User: How does this minibinder sit on its target, an Actinomycetota flavodoxin?

Target: MRALVVYESMFGNTQAIAESIAKGLAESMDVEILEVSSAPSVIADIELLVVGGPTHQFGMSRPQSREAAFKETDKALVSESIGIREWIKAVRIDVPALACSTFDTKVEKPPLPGAASKKAEKKLRKKGVRIVLEAETFDVDGMTGPLIDGELERAHVWGETLASAAAVPTGA

Starting binder: QEYMKVRLVSYYDPNDEDNDPNYKIEDEDGNVLYDPREGKSKLSWWEAQRLLQEEWEYREEERRRR

Predicted structure:
């Protein structure tokens, strides 16, 4: 079985989670992991799609916040152009009922409404995917990080669980 | 201390196909500090997030005193 992990990341936290999920998947699947600007415009020949991004602006990031993110760090941003919002809008999925799940990274405190994973999940459902695990949030200690202790390990386990869930045939 | 009280205000965007609540941030006088819709914000998201963090910390400290 082949999986594709597509991620957006500003400061590296979402990238680290995506890599940990991919390691969990790789225990039982062939896995490709791509930063969103390198992701294909047409999805074909895979059995599982995993999409993730940071939660900013109560959901998936928008161009304004991505453009302003350079002021928040001395380092180059991981994703410097598009985010998952734009990619999901444009992507064509040529796999009927493609097994799919979404994840996000989100500042733990304050507890604000919205999650990029839940917004992405809704949009991908409209493209005909089959959600196999509900949207999952991984916590960050502050706007630029670091990840809360234990979240990388939890992401690895989530990847293992996701591979098992994707292997279950549907009767539809 | 220069604590600024801000409000998280929900709204529905007719251009959002998902029909989910969206959120903006206002000061006490109803001036929009941050709105994810283009061209409506005084602050970047990052500046607005800092204000929300400060307001939340203030509320948590008040709650512990009661």
């Amino acid at each position: 079985m082949r999986a594709l992990v597509v991620y957006e990341s500003m400061f590296g936290n979402t990238q680290a989670i995506a890599e940990s999920i991919a390691k969990g998947l790789a225990e039982s699947m062939d896995v490709e992991i791509l930063e969103v600007s390198s992701a294909p415009s047409v999805i074909a020949d895979i059995e599982l799609l995993v999409v993730g991004g940071p939660t900013h602006q109560f959901g998936m990031s928008r161009p304004q916040s991505r453009e302003a993110a350079f002021k928040e760090t001395d380092k180059a941003l991981v994703s410097e152009s598009i985010g998952i919002r734009e990619w999901i809008k444009a992507v064509r999925i040529d796999v009927p009922a493609l097994a799919c799940s979404t994840f996000d990274t989100k500042v733990e405190k304050p507890p604000l409404p919205g999650a990029a994973s839940k917004k992405a999940e809704k949009k991908l459902r409209k493209k005909g995917v089959r959600i196999v695990l509900e949207a999952e949030t991984f916590d960050v200690d502050g706007m630029t990080g670091p990840l809360i202790d234990g979240e990388l390990e939890r992401a690895h386990v989530w990847g293992e669980t996701l591979a098992s869930a994707a292997a279950v045939p549907t009767g539809a | 201390q220069e604590y600024m009280k801000v409000r998280l205000v929900s709204y529905y965007d007719p251009n959002d196909e998902d029909n989910d609540p969206n959120y903006k941030i206002e000061d006490e006088d109803g001036n929009v500090l941050y709105d994810p819709r283009e061209g409506k914000s005084k602050l970047s998201w990052w500046e607005a997030q800092r204000l929300l963090q400060e307001e939340w910390e203030y509320r948590e400290e008040e709650r512990r005193r009661r």

Model: Every structure and binding effect here is computed, not measured. The binder's helix lays W45 against target H56, Q57, F58 and S65, with W46 in a neighboring pocket and W56 on the target's proline-rich loop. Binder L8 and Y23 meet target F58 and P113, while binder D18 and D20 pair with target lysines.

User: The first trial changes binder I to L at position 25 and W to M at position 56. I25 touches target F58, and W56 covers target K109, P110 and P111. What happens?

Model: The variant underperforms in silico, with no reliable placement. The prolines may need a broad ring, but neither change is tested alone.

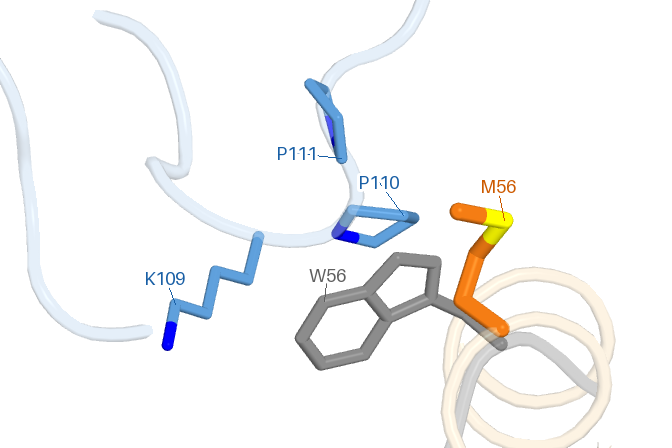
W to M at position 56 beside target K109, P110 and P111, with the old side chain gray, the new orange and target residues blue. Dashes in these pictures mark polar contacts in a single prediction; only those that persist from model to model count as bonds in the text.

User: What about D to W at position 18 with I to V at position 25? D18 forms salt bridges with target K123 and K126.

Model: These are expected to reduce affinity sharply. No dependable pose emerges, perhaps because tryptophan cannot replace the charge pairing.

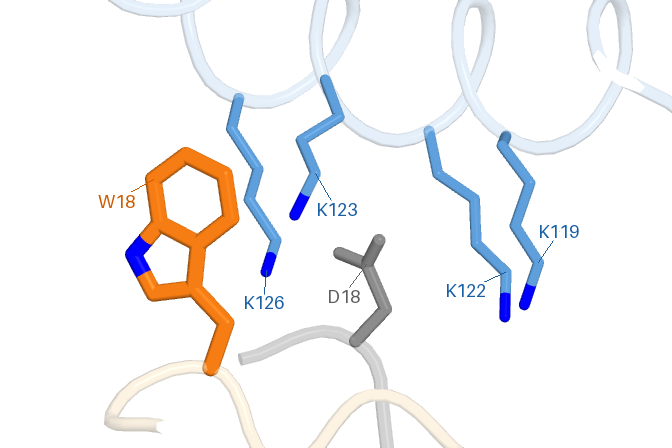
D to W at position 18, overlaid on the earlier pose, near target K122, K123 and K126.

User: And D to Y at position 20 with Q to D at position 53? D20 pairs with target K119 and K122; Q53 rests on target P110.

Model: The modelled interface deteriorates greatly. Its geometry is uncertain, so lost salt bridges are only a possible cause.

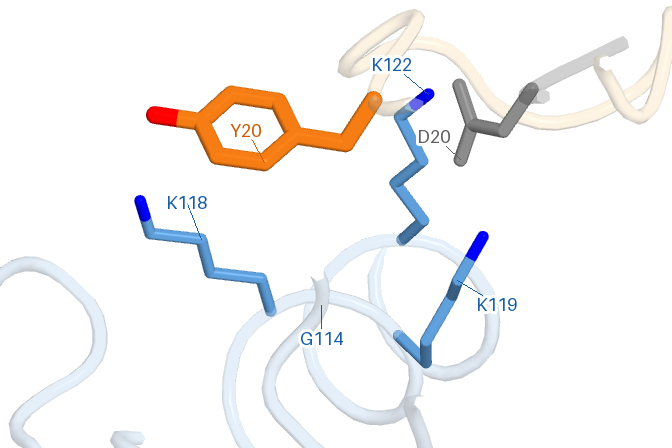
D to Y at position 20, overlaid on the earlier pose, near target K119 and K122.

User: Take W to T at position 46 and L to W at position 52. W46 sits among target F11, H56, S65, A68, A69, E72 and M143; L52 meets target L112.

Model: The pair is computed to be unfavorable. T46 only grazes target E72, and although W52 adds target P110, that probably cannot offset an emptied pocket.

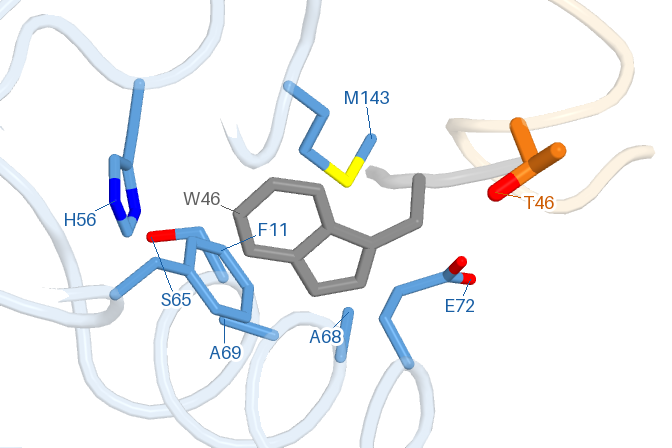
W to T at position 46 among target F11, H56, E72 and M143.

User: What of Q to Y at position 53 and W to A at position 56, where both old residues contact target P110?

Model: This underperforms in silico and lacks a convincing pose. Alanine plausibly leaves the proline loop uncovered.

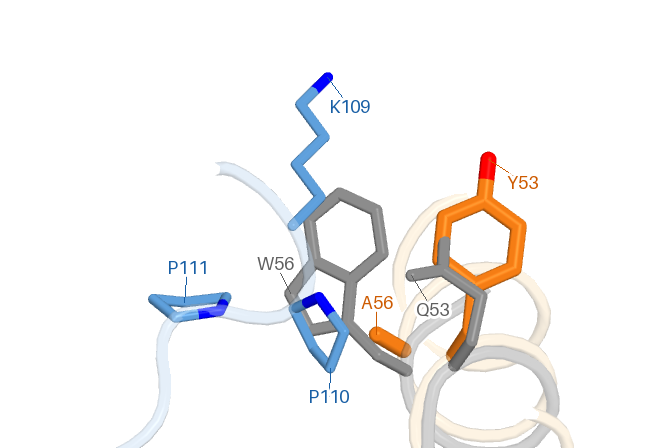
Q to Y at position 53 and W to A at position 56 beside target K109, P110 and P111.

User: Consider L to M at position 8, P to D at position 21, Y to T at position 34 and E to Y at position 38. L8 meets target F58 and P113, Y34 hydrogen-bonds to target Q57, and P21 and E38 skim target K119 and Q64, respectively.

Model: The set is computed to be strongly unfavorable. Without a trustworthy pose, disruption around target Q57 and F58 remains a guess.

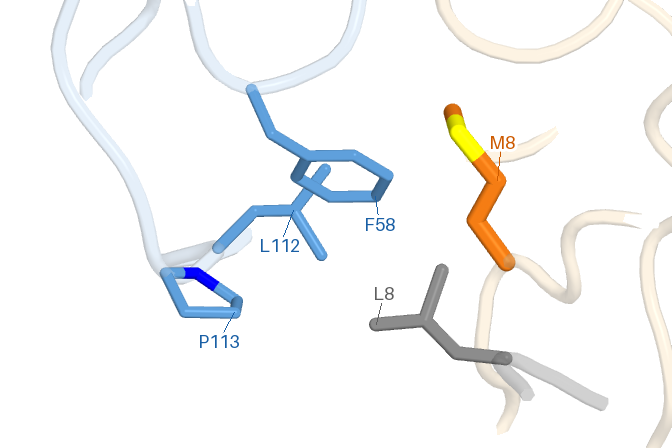
L to M at position 8 near target F58, L112 and P113.

User: Next come E to Q at position 17, Y to L at position 34, E to S at position 38 and W to S at position 45. Y34 and W45 share target Q57; E17 brushes target K126, and E38 target Q64.

Model: A large loss of affinity is expected, and the binder's placement is unclear. Removing the central W45 ring is a plausible contributor.

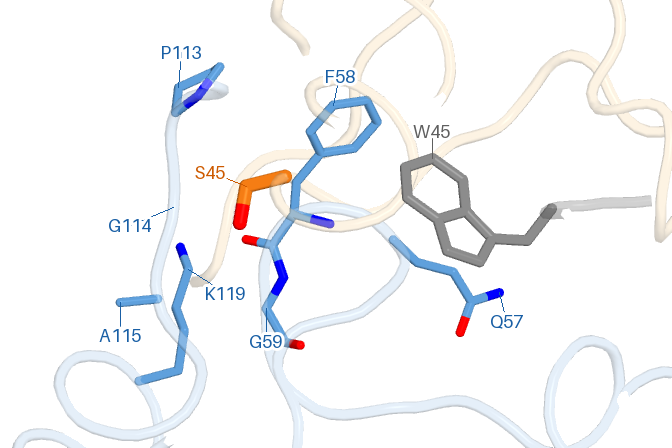
W to S at position 45, overlaid on the earlier pose, near target Q57, F58 and P113.

User: How about G to P at position 39 and E to Q at position 62? G39 grazes target Q64; binder E62 has no lasting contact.

Model: This outperforms the start in silico and becomes the best design so far. Neither position gains contacts, but binder W45 trades packing on target Q57 and F58 for A68, A69 and a hydrogen bond to Q57. Proline may stiffen the loop, though the charge change could also matter.

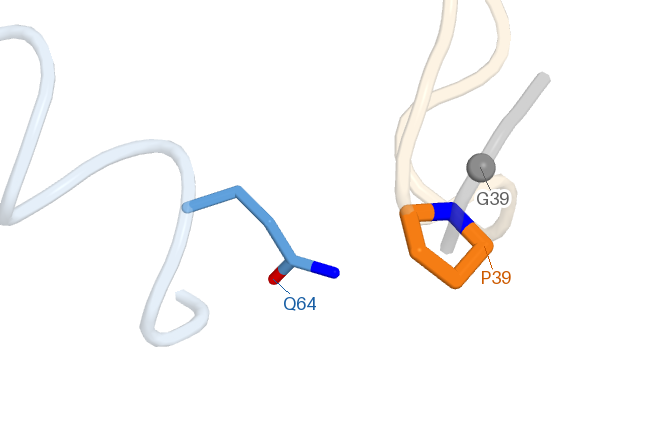
G to P at position 39 beside target Q64.

User: From there, what about D to Y at position 20 with R to D at position 37? D20 bridges target K119 and K122; R37 lies near the target's like-charged R62.

Model: The modelled interface deteriorates. D37 pairs with target R62, but Y20 merely leans on target K122. The lost salt bridges may outweigh the new one.

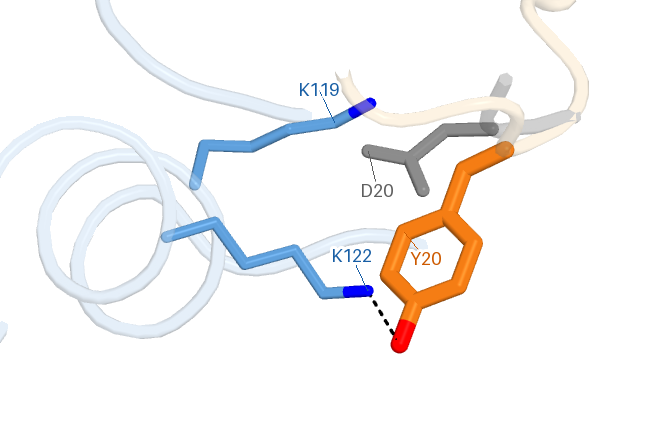
D to Y at position 20 beside target K119 and K122.

User: And P to S at position 39 with Q to F at position 49? P39 skims target Q64; Q49 hydrogen-bonds to target Q57 and touches M143.

Model: Together they are expected to reduce affinity. F49 reaches target V107, P110, L112 and M143, yet binder W45 loses target H56 and S65. Crowding or a looser loop could be responsible.

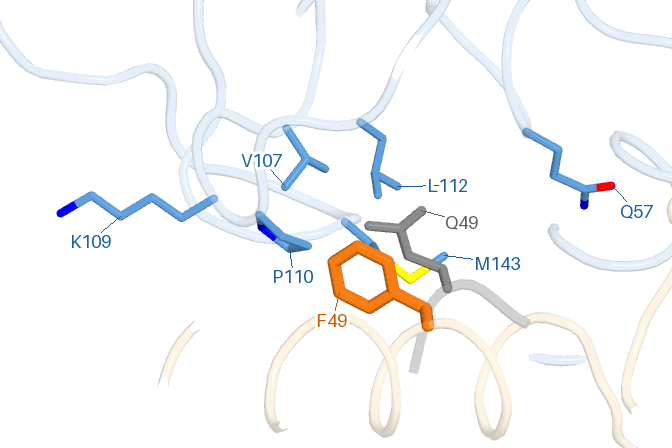
Q to F at position 49 among target Q57, V107, L112 and M143.

User: Take N to S at position 19 and P to I at position 36. N19 brushes target K122; P36 lies against target Q57 and F58.

Model: The variant underperforms badly in silico. S19 has no stable contact, and I36 keeps only target F58. These modest losses don't explain so large a drop.

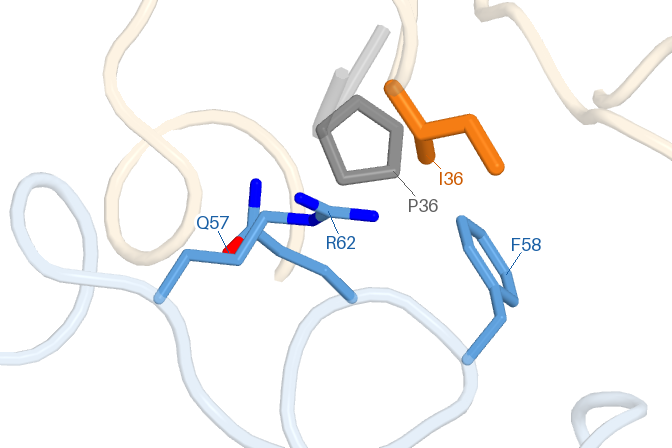
P to I at position 36 near target Q57, F58 and R62.

User: Consider N to Q at position 22, P to T at position 36, R to L at position 37 and Q to V at position 49. N22 has no regular partner, R37 faces target R62, and P36 and Q49 touch target Q57.

Model: The modelled interface improves, making this the best design so far. Q22 and L37 graze target R62, T36 meets target F58, V49 meets target M143, and binder Y34 regains its hydrogen bond to target Q57. Relieved charge repulsion may help, but no change is isolated.

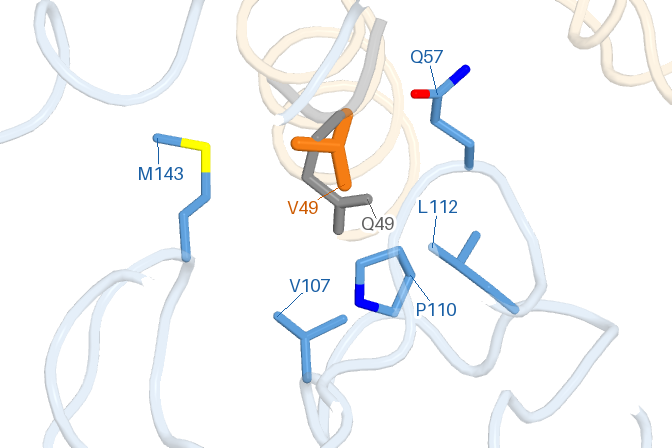
Q to V at position 49 near target Q57, L112 and M143.

User: What about W to F at position 46 and Q to K at position 53? W46 fills the target's F11 pocket; Q53 touches target P110 and hydrogen-bonds to the K109 backbone.

Model: The pair is computed to be favorable and is carried forward. Both positions lose hydrogen bonds, but F46 retains the pocket and adds target M143, while K53 stays on target P110. The smaller ring may fit better, though lysine could contribute.

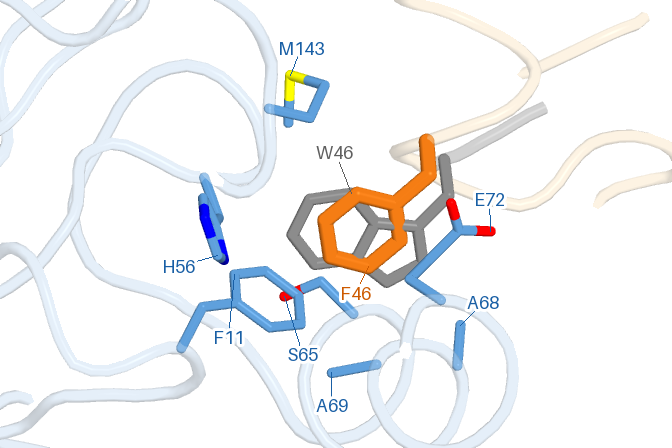
W to F at position 46 among target F11, H56, A68 and M143.

User: Then L to F at position 8 and R to M at position 50? L8 contacts target F58 and P113; R50 pairs with target E72.

Model: This underperforms the best design so far in silico. F8 keeps the same partners, M50 makes no steady contact, and binder F46 loses target H56. The missing salt bridge is a likely cause.

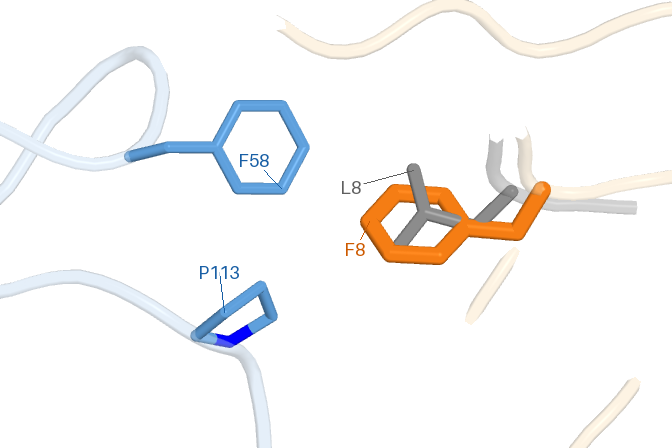
L to F at position 8 beside target F58 and P113.

User: And V to I at position 49 with W to F at position 56? V49 touches target M143; W56 covers the proline loop.

Model: The modelled interface deteriorates markedly. I49 adds target V107 and L112, and F56 keeps its partners, but binder T36 and W45 lose backbone hydrogen bonds. The altered sizes may shift the helix.

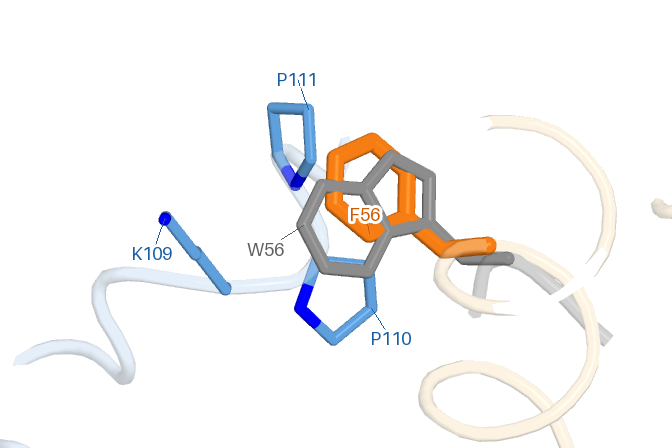
W to F at position 56 against target K109, P110 and P111.

User: Take D to E at position 18, D to T at position 20, Y to L at position 34 and S to V at position 41. The aspartates pair with target lysines, Y34 hydrogen-bonds to target Q57, and S41 skims target Q64.

Model: These are expected to reduce affinity. E18 bridges target K122 and K126, T20 only hydrogen-bonds to K122, L34 packs without tyrosine's hydrogen bond, and V41 stays peripheral. Weaker polar pairing may explain it.

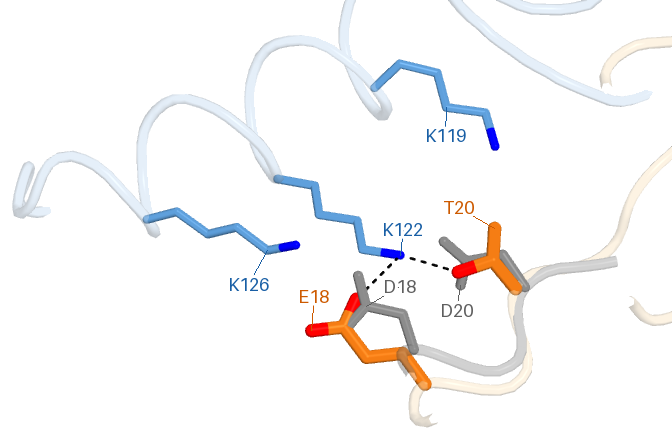
D to E at position 18 and D to T at position 20 near target K119, K122 and K126, with the old binder overlaid on the new pose.

User: What of D to Y at position 18 and F to R at position 46? D18 bridges target K123 and K126; F46 occupies the pocket.

Model: The result is computed to be highly unfavorable. Y18 touches those lysines without salt bridges, and R46 pairs with target E72 but abandons most of the pocket. Both losses probably matter.

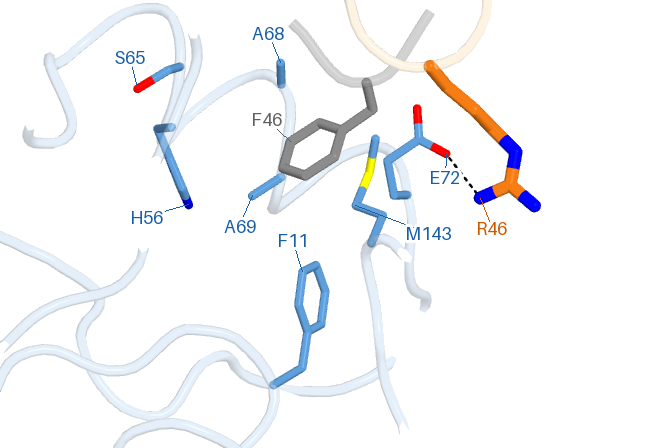
F to R at position 46 near target F11, H56, E72 and M143.

User: Which design is best overall?

Model: The one that gains F46 and K53, on top of P39, Q62, Q22, T36, L37 and V49. It far outperforms the start in silico, with a confidently predicted interface.

Final binder: QEYMKVRLVSYYDPNDEDNDPQYKIEDEDGNVLYDTLEPKSKLSWFEAVRLLKEEWEYREEQRRRR

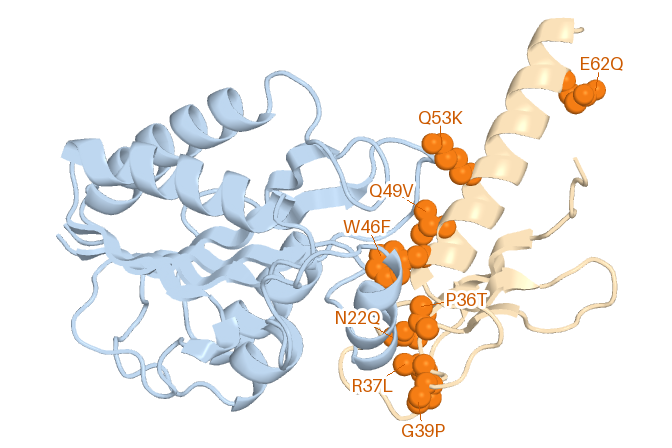
The final complex, with the target pale blue, the binder pale orange and side chains that differ from the start as orange spheres.

User: What does this target want from a binder?

Model: The predictions favor an aromatic helix face: binder W45 against target H56 to F58, F46 in the pocket, and W56 over the prolines, with a compact V49 beside target M143. Binder L8, Y23, Y34 and T36 surround target F58, the last two also hydrogen-bonding to target Q57.

Around that core they favor complementary charges: binder D18 and D20 facing the lysines, R50 facing target E72, and a neutral residue at position 37 near target R62. Since changes come in groups, these preferences are inferences. The predictions argue against replacing the aromatic anchors with small or charged residues, enlarging position 49, or trading salt bridges for hydrophobic bulk.